# Reading the interface between a minibinder and a Streptomyces cupin

One glutamate on the target, a cupin domain-containing protein from an unclassified Streptomyces, meets two parts of the starting binder at once: a strand through its backbone and a helix through its side chain.

Target sequence: MHGGTALEMGGEGLREFLRTPSHETRLQAMRTILEPGGGSGGAYSLQADSIFALVIRGSLELVVDRAPRHLQSGDSLTFPARSTHEWSNPGPVDAEVVWVITAPLPRQELFPARKKRGTAAG

Starting minibinder, 67 residues: QLPPFEFEARSKKGKRPSMEEAQRNFEELVRRFRAKNGGDSPEVQERVDQAQQLFDLYMQRMANRAQ

Modelled complex:
Amino acid sequence: MHGGTALEMGGEGLREFLRTPSHETRLQAMRTILEPGGGSGGAYSLQADSIFALVIRGSLELVVDRAPRHLQSGDSLTFPARSTHEWSNPGPVDAEVVWVITAPLPRQELFPARKKRGTAAG
Amino acid sequence: QLPPFEFEARSKKGKRPSMEEAQRNFEELVRRFRAKNGGDSPEVQERVDQAQQLFDLYMQRMANRAQ
Repeated sequence: MHGGTALEMGGEGLREFLRTPSHETRLQAMRTILEPGGGSGGAYSLQADSIFALVIRGSLELVVDRAPRHLQSGDSLTFPARSTHEWSNPGPVDAEVVWVITAPLPRQELFPARKKRGTAAG
Repeated sequence: QLPPFEFEARSKKGKRPSMEEAQRNFEELVRRFRAKNGGDSPEVQERVDQAQQLFDLYMQRMANRAQ
């Protein structure tokens, strides 16, 4: 009823909510709820410009280029999206984090098995 | 009337679908959403477009994992 449409992605102990409309092409904003021990499921990078993270509640361990940062409620960090990063909730309660990712936004060229690289043509 | 747009991705701790399973799950979510909401209105299409954006982000996260 209220809230959004759920997509079950497996594996990471999290729920994410896109907060920007589809016609916004220069940034995406997301709200992420992480269960204790939940996280990115490993280190990754994105083909985008910058990532801004703000912890709303709880805590977040955020590692960028092997440099760990421990963020508490109210803390933020901005880092290059192409840097290798991973994150998890090391605490005993849910964490809530807002992420903003700036253009160029992630393109998927990730599923060679299907319709090809994330375009209507591909 | 559709609810305010919030698209959530949920996962259960300890299980991760393959990329093929994730694609199938997403396609099924979209199909069910359209069936439940009358299929093709601009509002339904906006929700689907937003869902696609979140799905693309998730797929890049999975595929660009550090070795």

That glutamate is target E16. Beside it, the binder's strand pairs with target T5 to M9, a stretch its first helix also touches, while its second helix runs from target S22 toward Y44. All structures and binding outcomes here come from computation, and none from measurement. Each step edits the current lead, the best design so far, and its edits are dropped unless they improve on it.

## The strand and its flanking helices

Does F7H+A9N+F33A strengthen or weaken the complex with the target?

Result: It weakens the predicted complex greatly, leaving no reliable pose. Beforehand, binder F7 and A9 both rest on target L7, and binder F33 grazes target T5. Polar side chains probably suit that leucine poorly, though the edits cannot be separated.

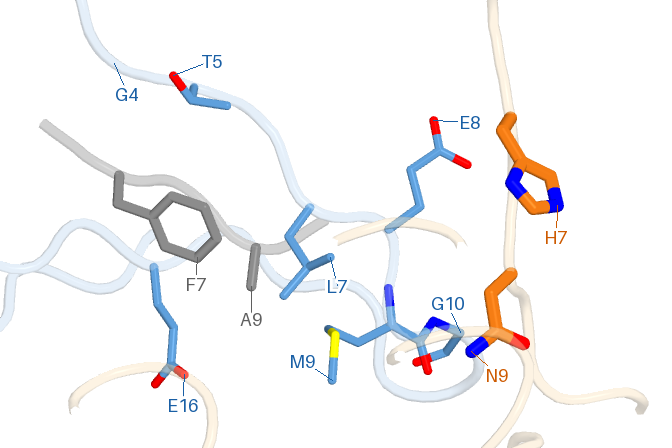
A9N and F7H, overlaid on the earlier pose near target T5, L7 and E16, with old side chains gray, new ones orange and target residues blue. Each close-up shows one of several predicted models, with close polar atoms joined by dashes; some don't hold up in repeat predictions, and the text doesn't count them.

Does D56S+M59S+R61D raise binding?

Result: It doesn't; predicted binding falls sharply, and the binder cannot be placed with confidence. Binder D56 and M59 have little contact to lose, but R61 forms a salt bridge with target E16 and lies against target Y44. An aspartate plausibly turns that attraction into repulsion.

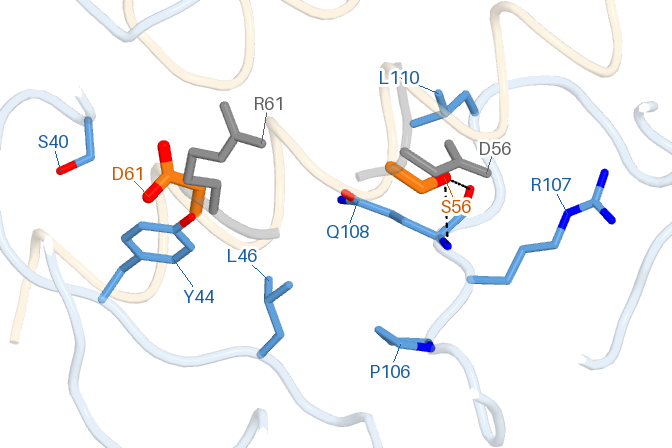
R61D and D56S, with target Y44, L46 and Q108.

In what direction, if any, would E8V+Q50E move binding?

Result: Upward, in the prediction, and this becomes the current lead. The pose shifts: binder E8 pairs its backbone with target T5 and L7, whereas V8 pairs with target L7 and M9, and binder E6 moves in beside target L7. Valine favors strands, which may offset losing the salt bridge to target R15. Binder E50 keeps only target L18 among the glutamine's partners.

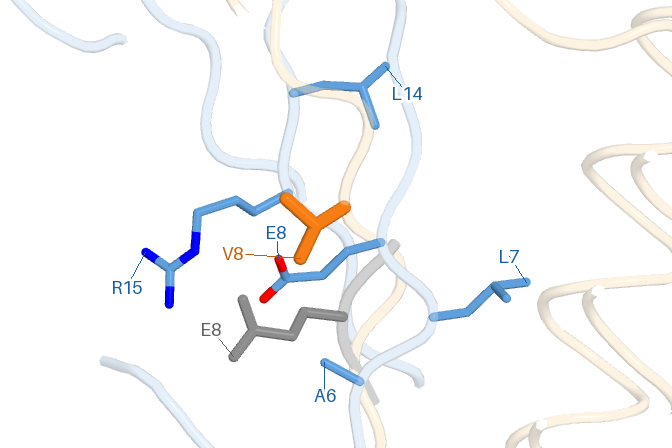
E8V near target L7, E8 and R15, with the old binder overlaid on the new pose.

Does the F26Y+F33Y+E46A variant hold on to the target more tightly?

Result: Seemingly not; its modelled grip loosens. Binder Y26 gains contact with target L7 and Y33 stays on target T5, but A46 cannot make the glutamate's hydrogen bond to target S22. Binder P3 and P4 also lose backbone bonds to target T5. Either loss could contribute.

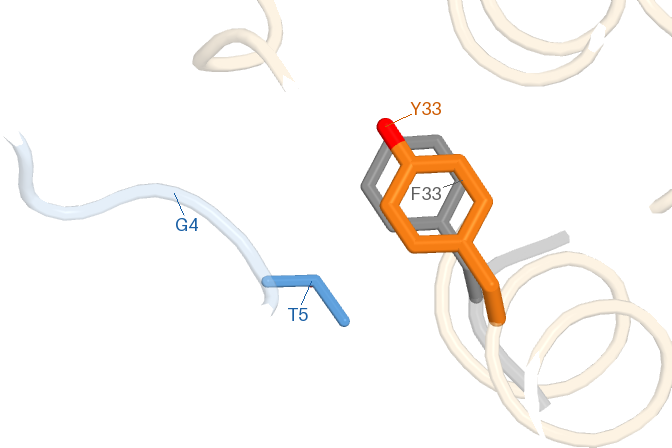
F33Y beside target G4 and T5.

Does F5I+L29F strengthen or weaken the complex?

Result: It strengthens the computed complex, and both edits join the current lead. Binder L29 reaches only target L7, while F29 spans target T5, A6 and L7. Binder I5 keeps target T5 but gives up A6. The larger ring may cover this stretch better, though the isoleucine could share the credit.

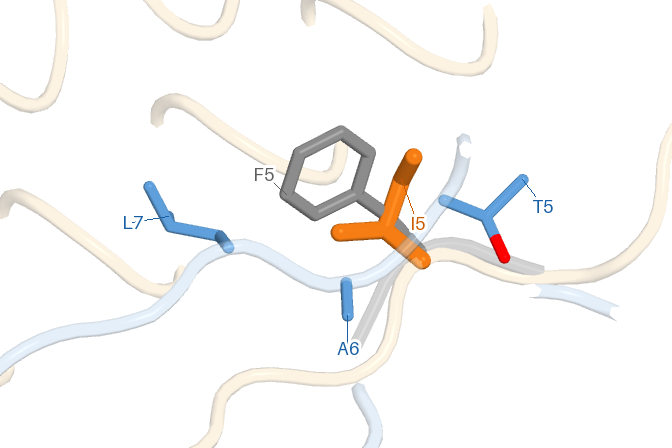
F5I beside target T5, A6 and L7.

## The loops and the edges of the site

Does F7V+F29L+R65Y raise binding?

Result: It doesn't; it lowers predicted binding by a wide margin. In the current lead, binder F7 lies across target L7, M9, L14 and E16, and valine's side chain reaches only L7 and M9. Binder L29 keeps the phenylalanine's partners, while Y65 loses the arginine's hydrogen bonds to the backbone of target S40 and G41. Thinner packing and lost bonds may both matter.

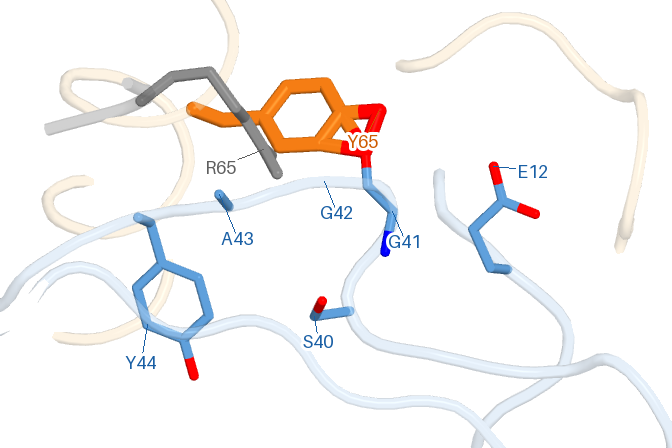
R65Y near target S40, G41 and G42.

Which way, if any, would S11P+D56S move binding?

Result: Neither way; predicted binding stays about level, and the current lead stands. Binder S11 loses its hydrogen bond to target E35, and position 56 lets go of target R107 and Q108. These contacts appear dispensable.

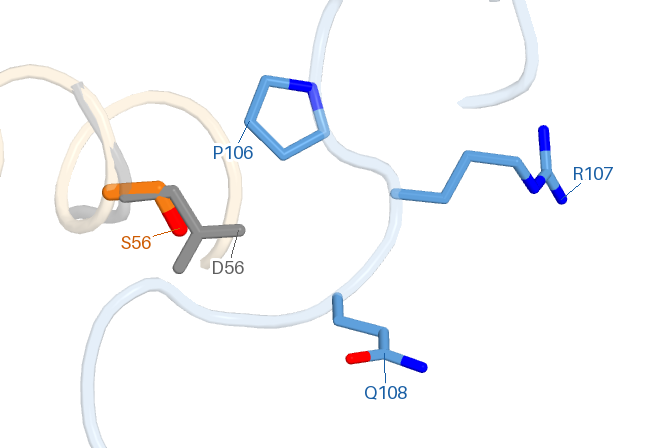
D56S near target P106, R107 and Q108.

Does the E46Y+N64M variant hold on more tightly?

Result: Seemingly not; its computed grip stays similar, so neither edit is kept. Binder Y46 packs and hydrogen-bonds with target S22, which E46 only brushes. Binder M64 trades the asparagine's bonds with target S45 for contact with target Y44. The changes may cancel, or each may matter little.

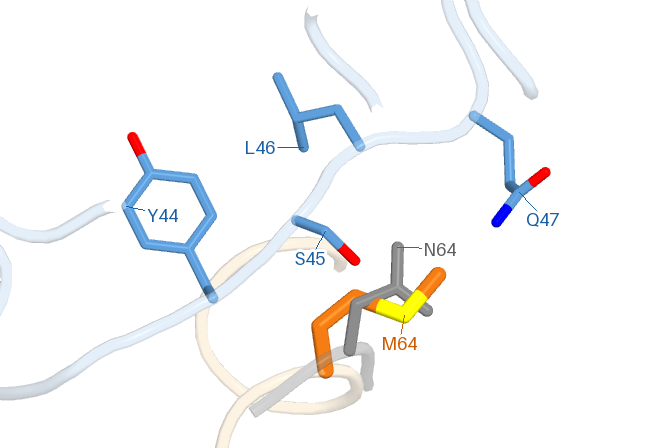
N64M beside target Y44, S45 and L46.

Does I5L+K15G strengthen or weaken the complex?

Result: It weakens the modelled complex severely. Binder L5 sits on target T5 just as I5 does, and G15 gives up only a faint touch on target G10 and G11, so the direct contacts explain little. Glycine may loosen the loop, since nearby binder S11 and R16 lose hydrogen bonds to target E35 and G41.

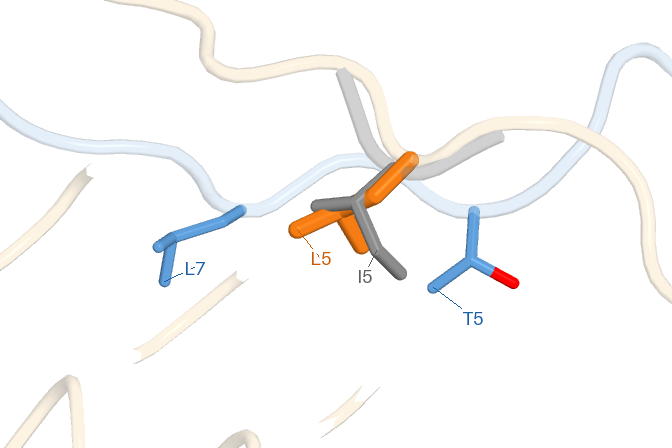
I5L beside target T5 and L7.

## Around target E16 and the second helix

Does I5Y+R61L raise binding?

Result: It doesn't; expected binding drops steeply, and no trustworthy pose emerges. Binder R61 pairs with target E16 and rests on target Y44 and W87, and leucine cannot supply its charge. This echoes the step containing R61D, although a bulky tyrosine replacing binder I5 beside target T5 may also hurt.

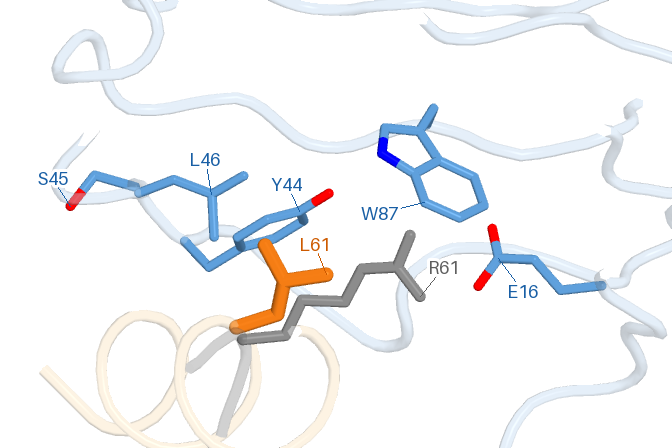
R61L, overlaid on the earlier pose near target E16, Y44 and W87.

In what direction, if any, would D49N+R61F move binding?

Result: Downward, by prediction. Binder F61 touches target S40 and Y44, but loses target W87 and the salt bridge to E16. Binder N49 adds packing against target S22 and L110, yet the variant still falls behind. A ring seems to replace some of the arginine's packing without making up for its charge.

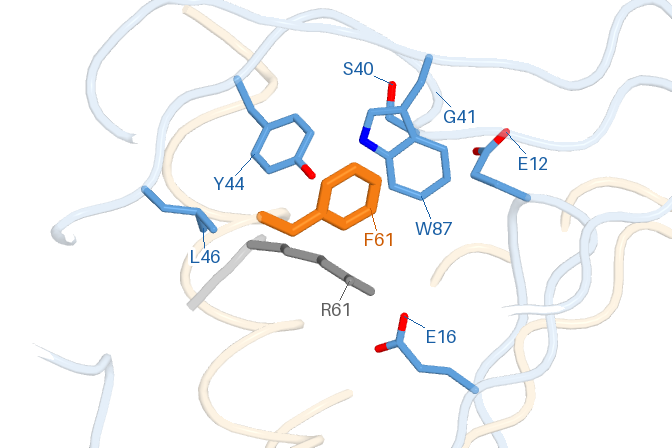
R61F among target E16, S40, Y44 and W87.

Does the F7R+Q60Y variant hold on to the target more tightly?

Result: Seemingly not; its predicted grip is far looser. Binder R7 gains a salt bridge with target E16 but leaves target L7 and L14, while binder Y60 leaves target P106 and reaches Q47, L110 and F111. The pose shifts, and binder R10 loses backbone bonds to target M9 and G11. The new contacts apparently cannot repay the disturbance along the strand.

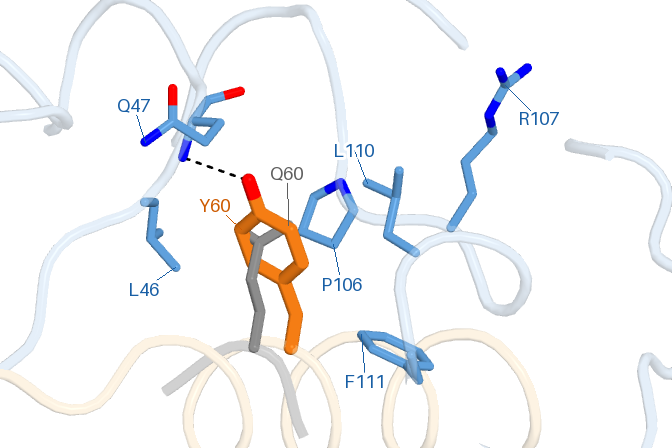
Q60Y among target L46, Q47, L110 and F111.

Does E50K+A51K strengthen or weaken the complex?

Result: It weakens the computed complex greatly, and the binder adopts a different pose. Binder position 50 loses target L18, while position 51, formerly just touching target L7, now forms a salt bridge with target E35. A long, charged side chain may not fit where the alanine sits, and the charge reversal next door could add to the cost.

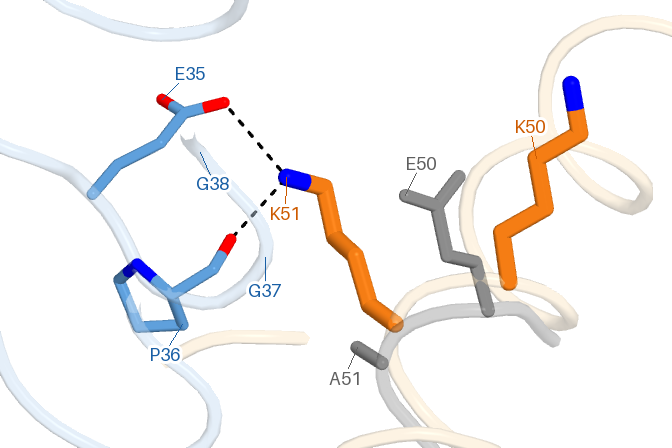
A51K and E50K with target E35, P36 and G37, the old binder overlaid on the new pose.

## Along the target's N-terminal stretch

Does G14P+K36N raise binding?

Result: It doesn't; modelled binding is far lower, with no dependable pose. Binder G14 only skims target G10 and G11, and binder K36 target G4, so contacts do not explain the fall. Proline may forbid a loop shape that glycine allows.

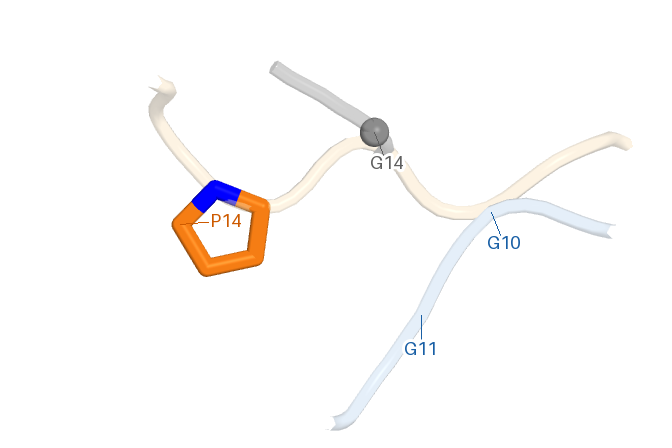
G14P, overlaid on the earlier pose beside target G10 and G11.

Which way, if any, would F7Y+F29M move binding?

Result: Far downward, in the prediction. Binder Y7 keeps the phenylalanine's partners, M29 loses target A6, and binder P3 and N25 slip off target T5 and M9. These changes look small for such a drop. One possible cost is placing a hydroxyl among largely nonpolar neighbors.

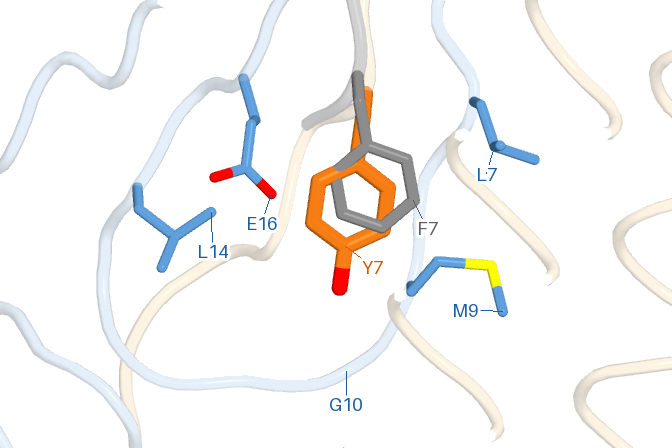
F7Y among target L7, M9, L14 and E16.

Does the F7Y+Q60E variant hold on more tightly?

Result: Seemingly not; its modelled grip loosens greatly. Here binder Y7 bonds to the backbone of target G10 and leaves target L7, while binder R10 loses its pairing with target M9 and G11. Binder E60 exchanges target P106 for a bond to the backbone of target Q47. The tyrosine shared with the previous step is a likely cause, though it is not tested alone.

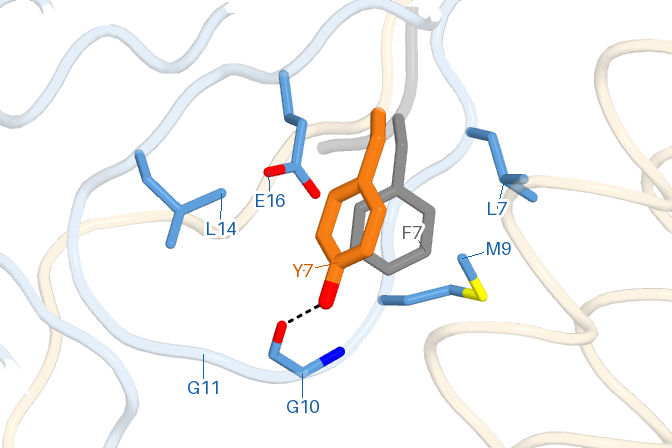
F7Y with target L7, M9, G10 and E16.

Does K12P+K13D+K36E strengthen or weaken the complex?

Result: It strengthens the predicted complex and becomes the current lead. Binder positions 12 and 13 have no lasting target contact before or after, and E36 merely grazes target M1 as well as G4. Nearby, binder R10 gains packing on target G13 and E35, while binder S11 loses its bond to E35. The benefit is probably indirect, perhaps through loop shape or reduced positive charge.

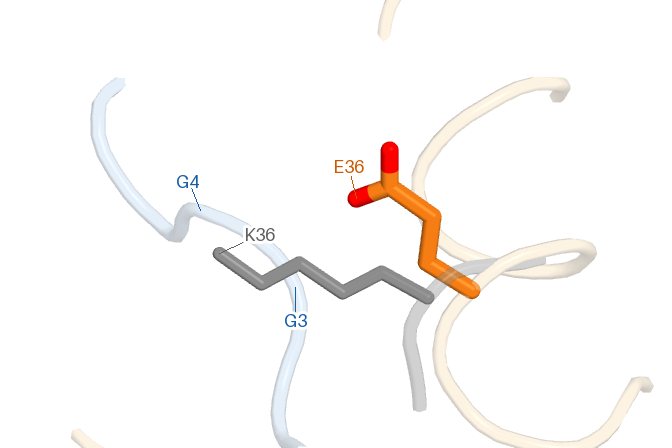
K36E near target G3 and G4.

## The whole interface

The best design overall carries F5I+E8V+K12P+K13D+L29F+K36E+Q50E. It is predicted to bind far better than the start, with a confidently modelled interface.

Final sequence: QLPPIEFVARSPDGKRPSMEEAQRNFEEFVRRFRAENGGDSPEVQERVDEAQQLFDLYMQRMANRAQ

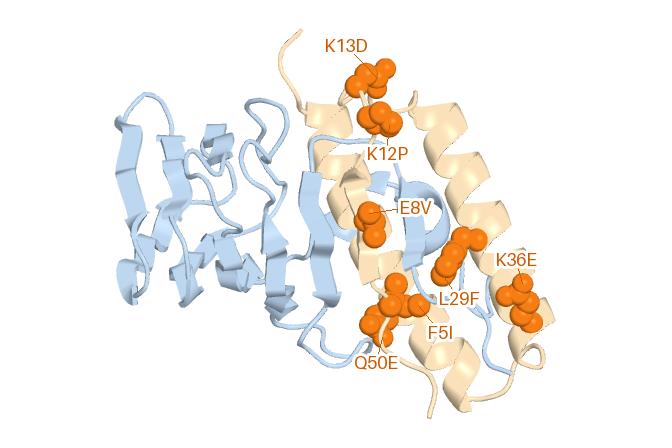
The final complex, with the target pale blue, the binder pale orange and side chains that differ from the start as orange spheres.

What does this target want from a binder? Every step combines edits, so single-position preferences are inferences. The predictions favor a strand, binder positions 6 to 10, whose backbone pairs with target T5, L7 and M9 on one side and G13, L14 and E16 on the other. They favor phenylalanine at binder 7, strand-forming valine at 8, and nonpolar cover for target T5 to L7 from binder I5, F29 and F33. On the second helix, they favor arginine at 61, offering charge to target E16 and packing to Y44 and W87, alongside binder L54 and L57 on target L18, M30, L46 and I101.

The predictions disfavor variants with smaller or more polar residues at binder 7, acidic or neutral replacements at 61, lysines at 50 and 51, proline at 14 or glycine at 15. They tolerate change at binder 11, 56 and 64, and favor P12, D13 and E36 as a group. Extra contacts at the rim do not appear to compensate for disturbing the paired strand or the salt bridge from binder R61 to target E16.